Interviewer: A methionine, one of three clustered on a helix, marks this site on the acyl carrier protein from Prosthecobacter.

The target sequence is: MLPASDLSPGAMIELVRETVLPDLPAEFSPEADFFEAGLDSMGVMQLVMYLEERFGKKVEPSELSRANFRSGQAMAALVMGQAKGA

The starting binder, a nanobody, is: EVQLVESGGGLVQPGGSLTLSCAASGFISSRSIMAWYRQAPGKKRELVAGIIYNGLALYMDSVKGRFTISRDNAKNSVYLQMNSLRAEDTAVYYCATGPLERGGRYLRGGNTLWGQGTLVTVSS

Co-folded model of the target and the binder:
Amino acid sequence: MLPASDLSPGAMIELVRETVLPDLPAEFSPEADFFEAGLDSMGVMQLVMYLEERFGKKVEPSELSRANFRSGQAMAALVMGQAKGA
Amino acid sequence: EVQLVESGGGLVQPGGSLTLSCAASGFISSRSIMAWYRQAPGKKRELVAGIIYNGLALYMDSVKGRFTISRDNAKNSVYLQMNSLRAEDTAVYYCATGPLERGGRYLRGGNTLWGQGTLVTVSS
């Protein structure tokens, strides 16, 4: 894996640490719960704006859930739902 | 300087409805998040609902289907329509906006702008 993927769980964790949870440890598993680490609903709304800005992902009302923002893995899956397959 | 002013609280019976309003008395960035929080006596302040510039909204589980947040960008105002009110909804409701900037840190608790609150009492 030469370059980091913008759609990976790791890229999502990095985004969250850079913006809303600056105290996340460098080793934060893809399944670890962001809400247990201090993410709150204001942070989720900030992340919605960043996902649009960086990835072009327009979060739909049906996609705005704690489950979709719970972890790096969940956020990566959310963004990939809009990614081109080929 | 920006101030948030809430209104619309009052005494209401269970099953009743109220509309809360929050007006900003100054410039608020189009990228600001507007939210309603509430605090019951002896409890921590908790988020009720939030809304961003394009109308996308988030709700706490216990109010979904009963409360609706909306935003009037022309008036720099946010509203909370509260239906099917229950005794557990009794609290002081606060309007809040984050001073979050593009690319900046969200500073939990410390840099959020808060209104003075409006009391909602749900009692028979």

How do they meet?

Designer: That methionine is target Met42, which binder Ile33 touches along with target Met45, Gln46 and Met49. All structures and binding effects here are inferred by computation, not observed. Numbering runs sequentially along each chain, not by an antibody scheme.

Interviewer: Each variant alters the template, the best binder so far. What does I52M do?

Designer: Ile52 in CDR2 rests on target Met45 and Met49. The substitution is predicted to be harmful, so it is dropped. No reliable pose emerges; perhaps flexible methionine fits less snugly than branched isoleucine.

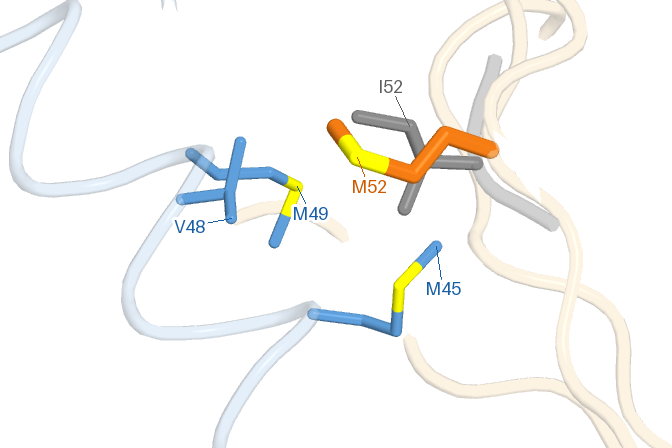
I52M, with the old side chain gray, the new one orange, and target Met45, Val48 and Met49 blue. The close-ups each come from a single predicted structure, whose polar contacts are dashed; the discussion ignores those that don't recur across predictions.

Interviewer: And L56E+L100M+R108E?

Designer: Leu56 in CDR2 covers target Val59, Pro61 and Leu64. In CDR3, Leu100 meets target Gln46 and Arg108 grazes target Asp40. This variant is expected to be a weaker binder. Its pose is uncertain, though a charge facing that hydrophobic patch is one suspect.

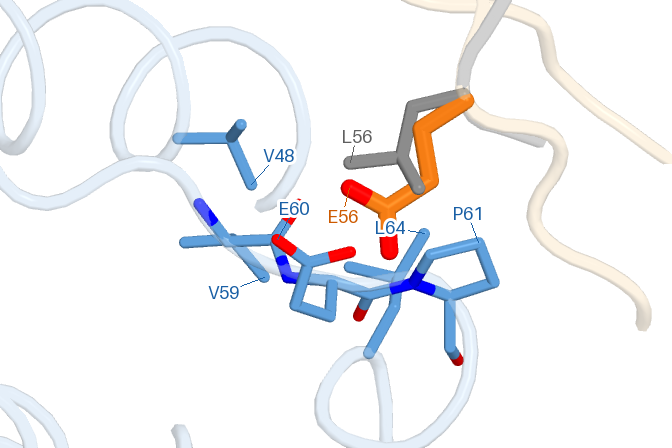
L56E overlaid on the earlier pose, near target Val59, Pro61 and Leu64.

Interviewer: What about A35Y, in CDR1?

Designer: Ala35 just reaches target Met42. The change is predicted to be neutral, and the template stays. Tyrosine packs against Met42, but the pose shifts and binder Ile33 loses that contact, so gains and losses may cancel.

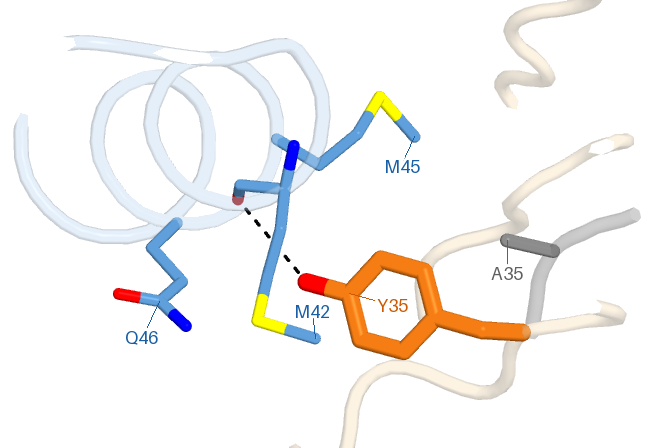
A35Y beside target Met42, Met45 and Gln46.

Interviewer: How does R102K fare?

Designer: Arg102 in CDR3 brushes target Tyr50 and Glu53. Lysine is predicted to be harmless, but isn't adopted. It finds no steady partner, and there is probably little to lose.

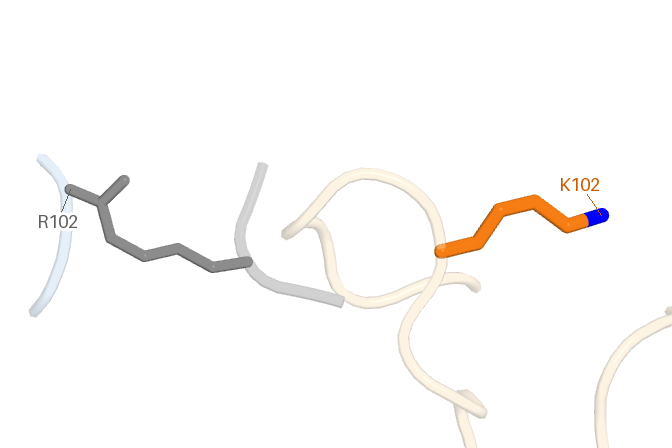
R102K overlaid on the new pose, with no target residue close enough to draw.

Interviewer: What happens with I51V+G98L+R105S?

Designer: The old contacts are all faint: Ile51 in CDR2 with target Met45, and in CDR3, Gly98 with target Met42 and Arg105 with target Thr19 and Pro22. The variant is expected to be a far stronger binder and becomes the template. Leu98 packs against target Met42 and Gln46, and binder framework Leu47 also reaches that methionine, while Val51 and Ser105 hardly touch the target. Filling space around Met42 is a plausible cause, but no substitution is isolated.

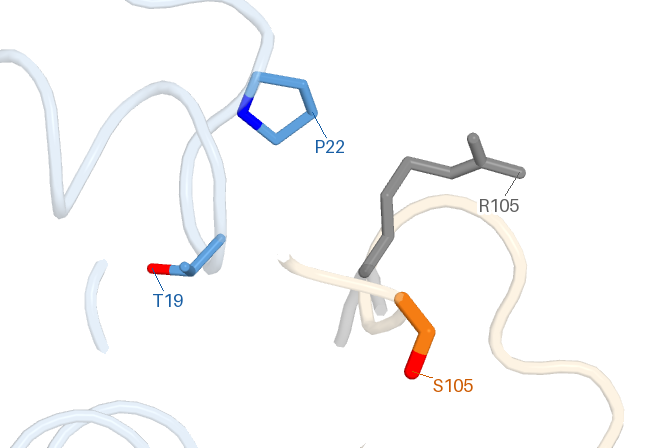
R105S with target Thr19 and Pro22.

Interviewer: And E101G?

Designer: The backbone of Glu101 in CDR3 hydrogen-bonds to target Tyr50. Glycine is predicted to be beneficial and is carried forward. Its backbone bonds to both target Gln46 and Tyr50, suggesting that a small residue lets the loop settle against the helix.

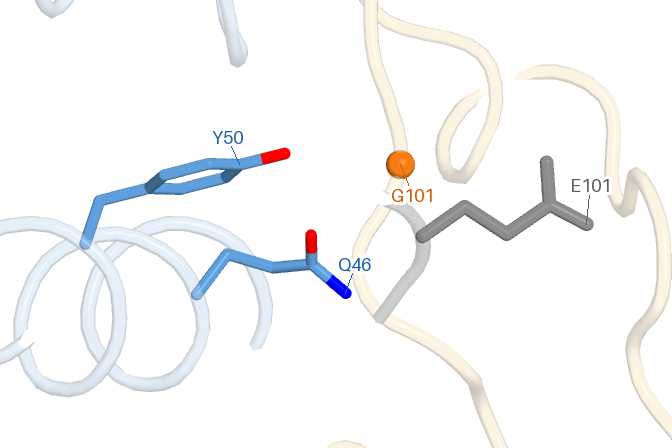
E101G overlaid on the new pose, with target Gln46 and Tyr50.

Interviewer: What does L98V do?

Designer: In this template, Leu98 leans on target Met42. Valine is predicted to be helpful, so it joins the template. It keeps that contact, and binder Gly103 gains a backbone hydrogen bond with target Thr19. The shorter side chain may seat the loop better.

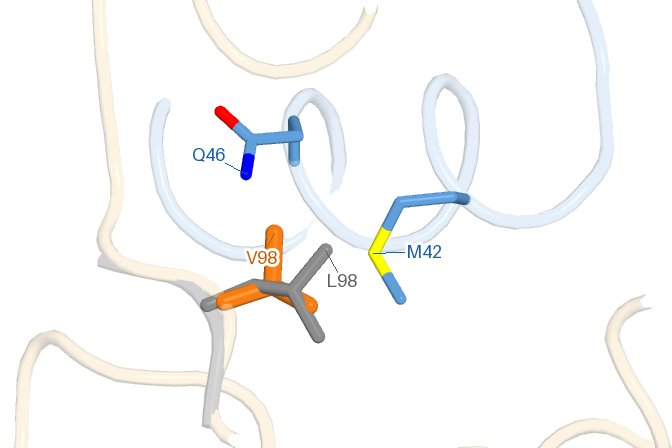
L98V beside target Met42 and Gln46.

Interviewer: How about G103Y?

Designer: Gly103 bonds backbone to backbone with target Glu18 and Thr19. The substitution is predicted to be deleterious. Tyrosine only skims Thr19, and binder Arg102 loses its salt bridge to target Glu18. Such a close backbone approach probably depends on glycine's small size and flexibility.

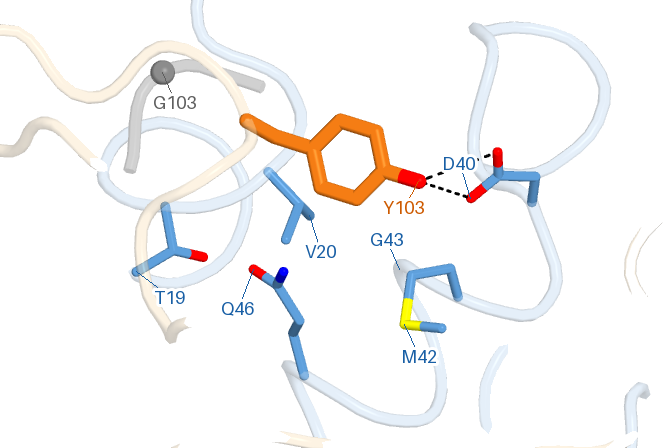
G103Y overlaid on the new pose, with target Thr19, Val20, Asp40 and Met42.

Interviewer: And L100G+S105Y+Y106R?

Designer: Leu100 lies on target Gln46, Met49 and Tyr50, while Ser105 has no stable partner. Tyr106 nestles among target Val20, Asp40, Met42, Gly43 and Gln46, hydrogen-bonding to Asp40 and the Gly43 backbone. This is expected to be a far weaker binder. Tyr105 picks up target Thr19 and Val20, but Gly100 and Arg106 make only glancing contact. Losing the leucine and tyrosine packing likely outweighs the gain, though their shares can't be separated.

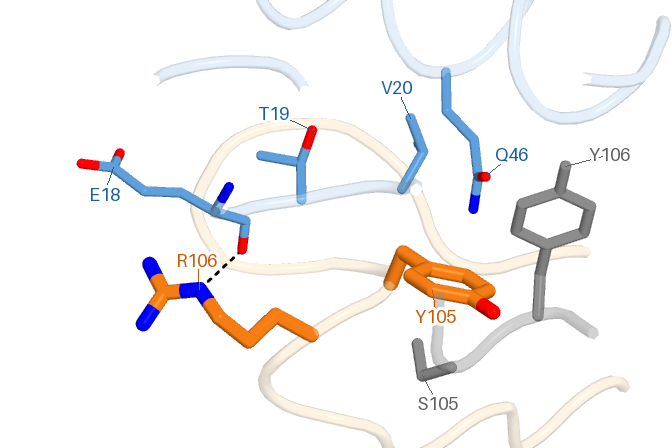
S105Y+Y106R overlaid on the new pose, with target Glu18, Thr19, Val20 and Gln46.

Interviewer: What of the reversal V51I?

Designer: Val51 grazes target Met45. Restoring isoleucine is predicted to be neutral, and the template keeps valine. The contact stays marginal, so this position probably contributes little to the earlier combined gain.

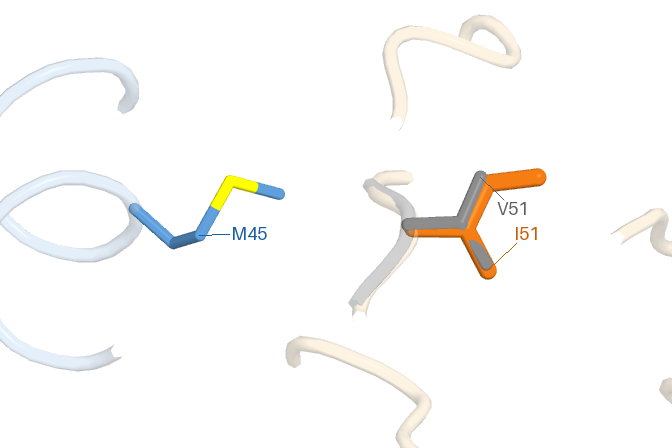
V51I near target Met45.

Interviewer: How does R102Y compare?

Designer: Arg102 now forms a salt bridge with target Glu18 but sits near the like charge of target Arg54. The swap is predicted to be harmless, leaving the template unchanged. Tyrosine lies against target Glu18, Thr19 and Tyr50 and hydrogen-bonds to Arg54, apparently an even trade.

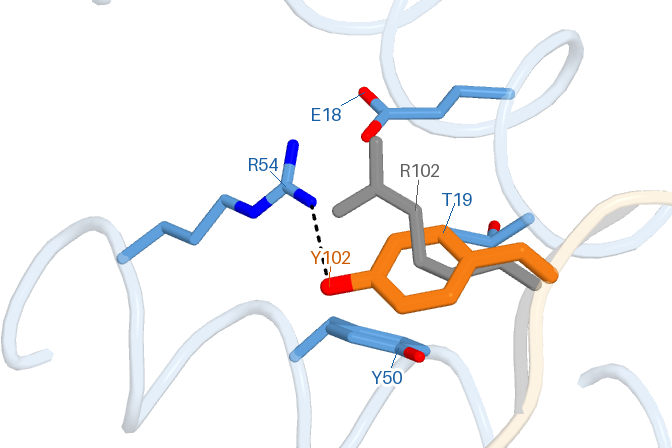
R102Y among target Glu18, Thr19, Tyr50 and Arg54.

Interviewer: And L100F?

Designer: Leu100 spans target Gln46, Met49 and Tyr50. Phenylalanine is predicted to be harmful. The ring contacts target Met49, Tyr50 and Glu53, while binder Arg31 loses its salt bridge to that glutamate and binder Gly101 its bond to target Gln46. The extra bulk seems to disturb its neighbours.

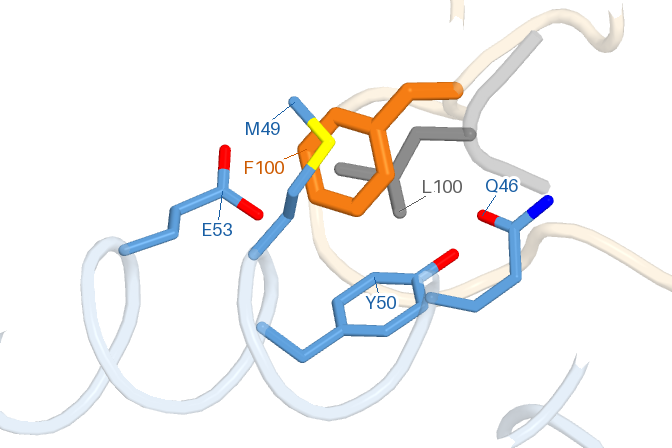
L100F with target Gln46, Met49, Tyr50 and Glu53.

Interviewer: What about R31I+L56T+G101E?

Designer: Arg31 in CDR1 pairs with target Glu53, Leu56 covers target Val59, Pro61 and Leu64, and Gly101 bonds to target Gln46 and Tyr50. The combination is predicted to be strongly deleterious. The pose shifts, and none of the new residues holds a steady contact. Weakening all three binding loops together may explain the size of the loss.

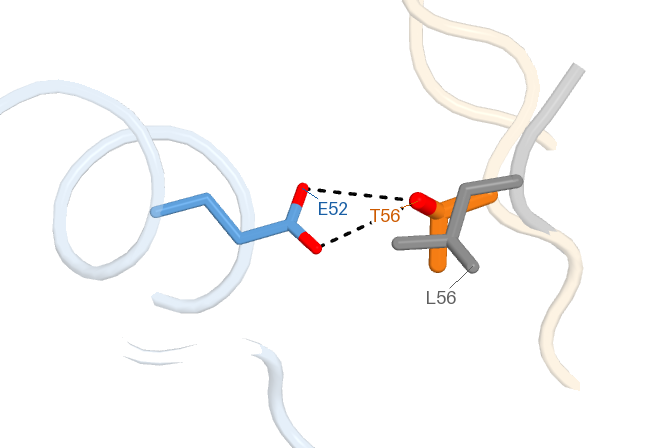
L56T overlaid on the new pose, near target Glu52.

Interviewer: How does L58F+L100Y+R102S do?

Designer: Leu58 in CDR2 sits on target Ser41, Val44, Met45 and Leu64. Binder Leu100 meets target Gln46, Met49 and Tyr50, and binder Arg102 pairs with target Glu18. The result is expected to be a weaker binder. Phe58 loses target Val44, Tyr100 trades target Gln46 for a hydrogen bond to Glu53, and Ser102 scarcely touches the target. Binder Gly101 and Gly103 also lose backbone bonding, so a displaced CDR3 may be responsible.

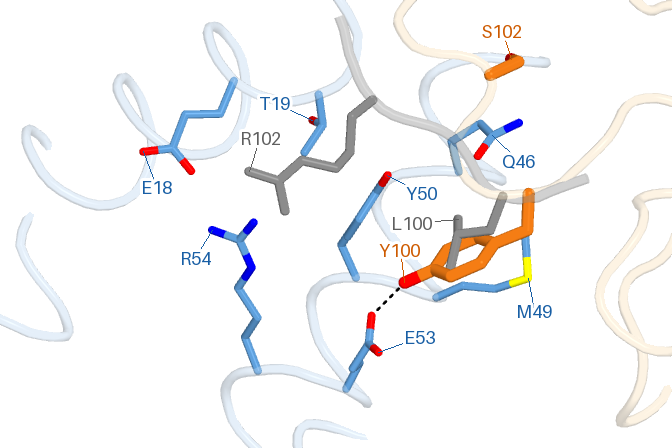
L100Y+R102S with target Glu18, Gln46, Met49, Tyr50 and Glu53.

Interviewer: And G101E+G103R+Y106F?

Designer: Gly101 bonds to target Gln46 and Tyr50, Gly103 to target Glu18 and Thr19, and Tyr106 to target Asp40 and Gly43. Together the substitutions are predicted to be harmful. Glu101 keeps only the bond to target Tyr50, Arg103 has no settled contact, and Phe106 merely brushes target Thr19. Either crowding at the glycine positions or the missing tyrosine hydroxyl could account for it.

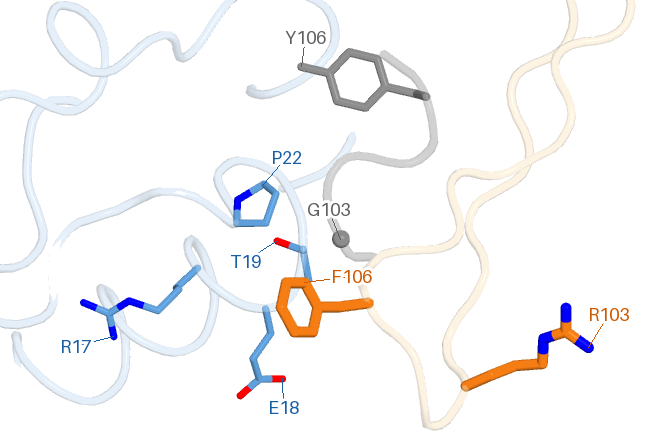
G103R+Y106F overlaid on the new pose, with target Arg17, Glu18, Thr19 and Pro22.

Interviewer: What does G101S do?

Designer: Gly101 holds target Gln46 and Tyr50 through its backbone. Serine is predicted to be neutral, so glycine stays. Serine preserves those bonds and adds one to the target Thr19 backbone, although binder Arg102 loses its salt bridge. A small side chain apparently fits here.

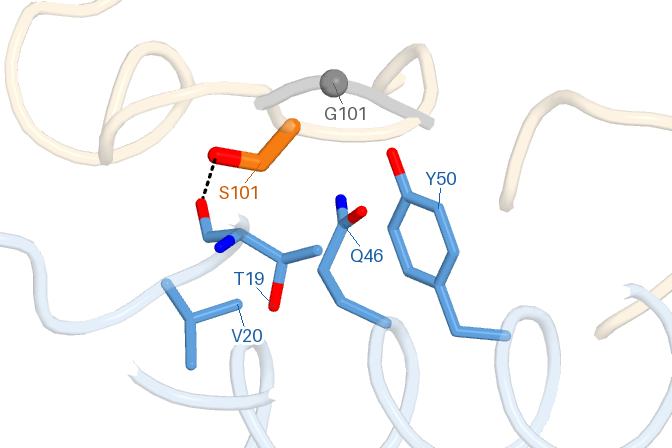
G101S with target Thr19, Val20, Gln46 and Tyr50.

Interviewer: Which design comes out best overall?

Designer: The template carrying I51V+G98V+E101G+R105S. It is expected to be a far stronger binder than the starting nanobody, and its interface is modelled with confidence.

Its sequence is: EVQLVESGGGLVQPGGSLTLSCAASGFISSRSIMAWYRQAPGKKRELVAGVIYNGLALYMDSVKGRFTISRDNAKNSVYLQMNSLRAEDTAVYYCATVPLGRGGSYLRGGNTLWGQGTLVTVSS

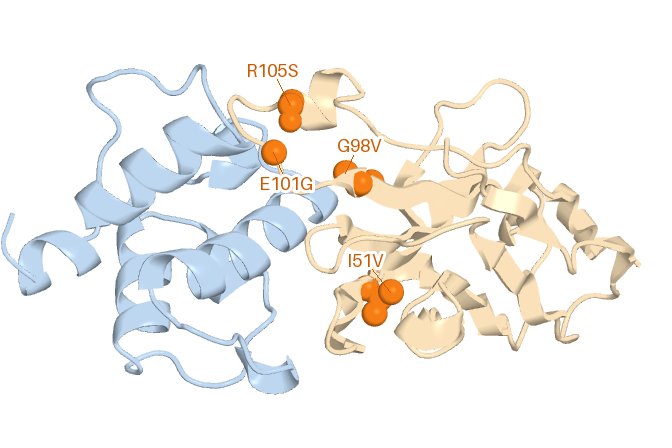
The whole final complex, with the target pale blue, the binder pale orange, and side chains that differ from the start as orange spheres.

Interviewer: So what does this target want from a binder?

Designer: The predictions favor aliphatic side chains over its hydrophobic face. Binder Ile33, Leu47, Ile52, Leu58, Val98 and Leu100 together cover target Met42, Met45 and Met49, while binder Leu56 covers target Val59, Pro61 and Leu64.

They also favor a CDR3 that lies close enough to bond through its backbone to target Glu18, Thr19, Gln46 and Tyr50. On the binder, that means valine over leucine at 98, glycine or serine at 101, and glycine at 103. Binder Tyr106 supplies both packing and hydrogen bonds near target Asp40, and binder Arg31 pairs with target Glu53, though neither is varied alone. Binder position 51 accepts valine or isoleucine, and 102 tolerates lysine or tyrosine.

The predictions argue against methionine at binder position 52, aromatic rings at 100, glutamate at 101 and bulk at 103. Less certainly, since the evidence comes from combined substitutions, they also discourage making position 56 polar or replacing Tyr106.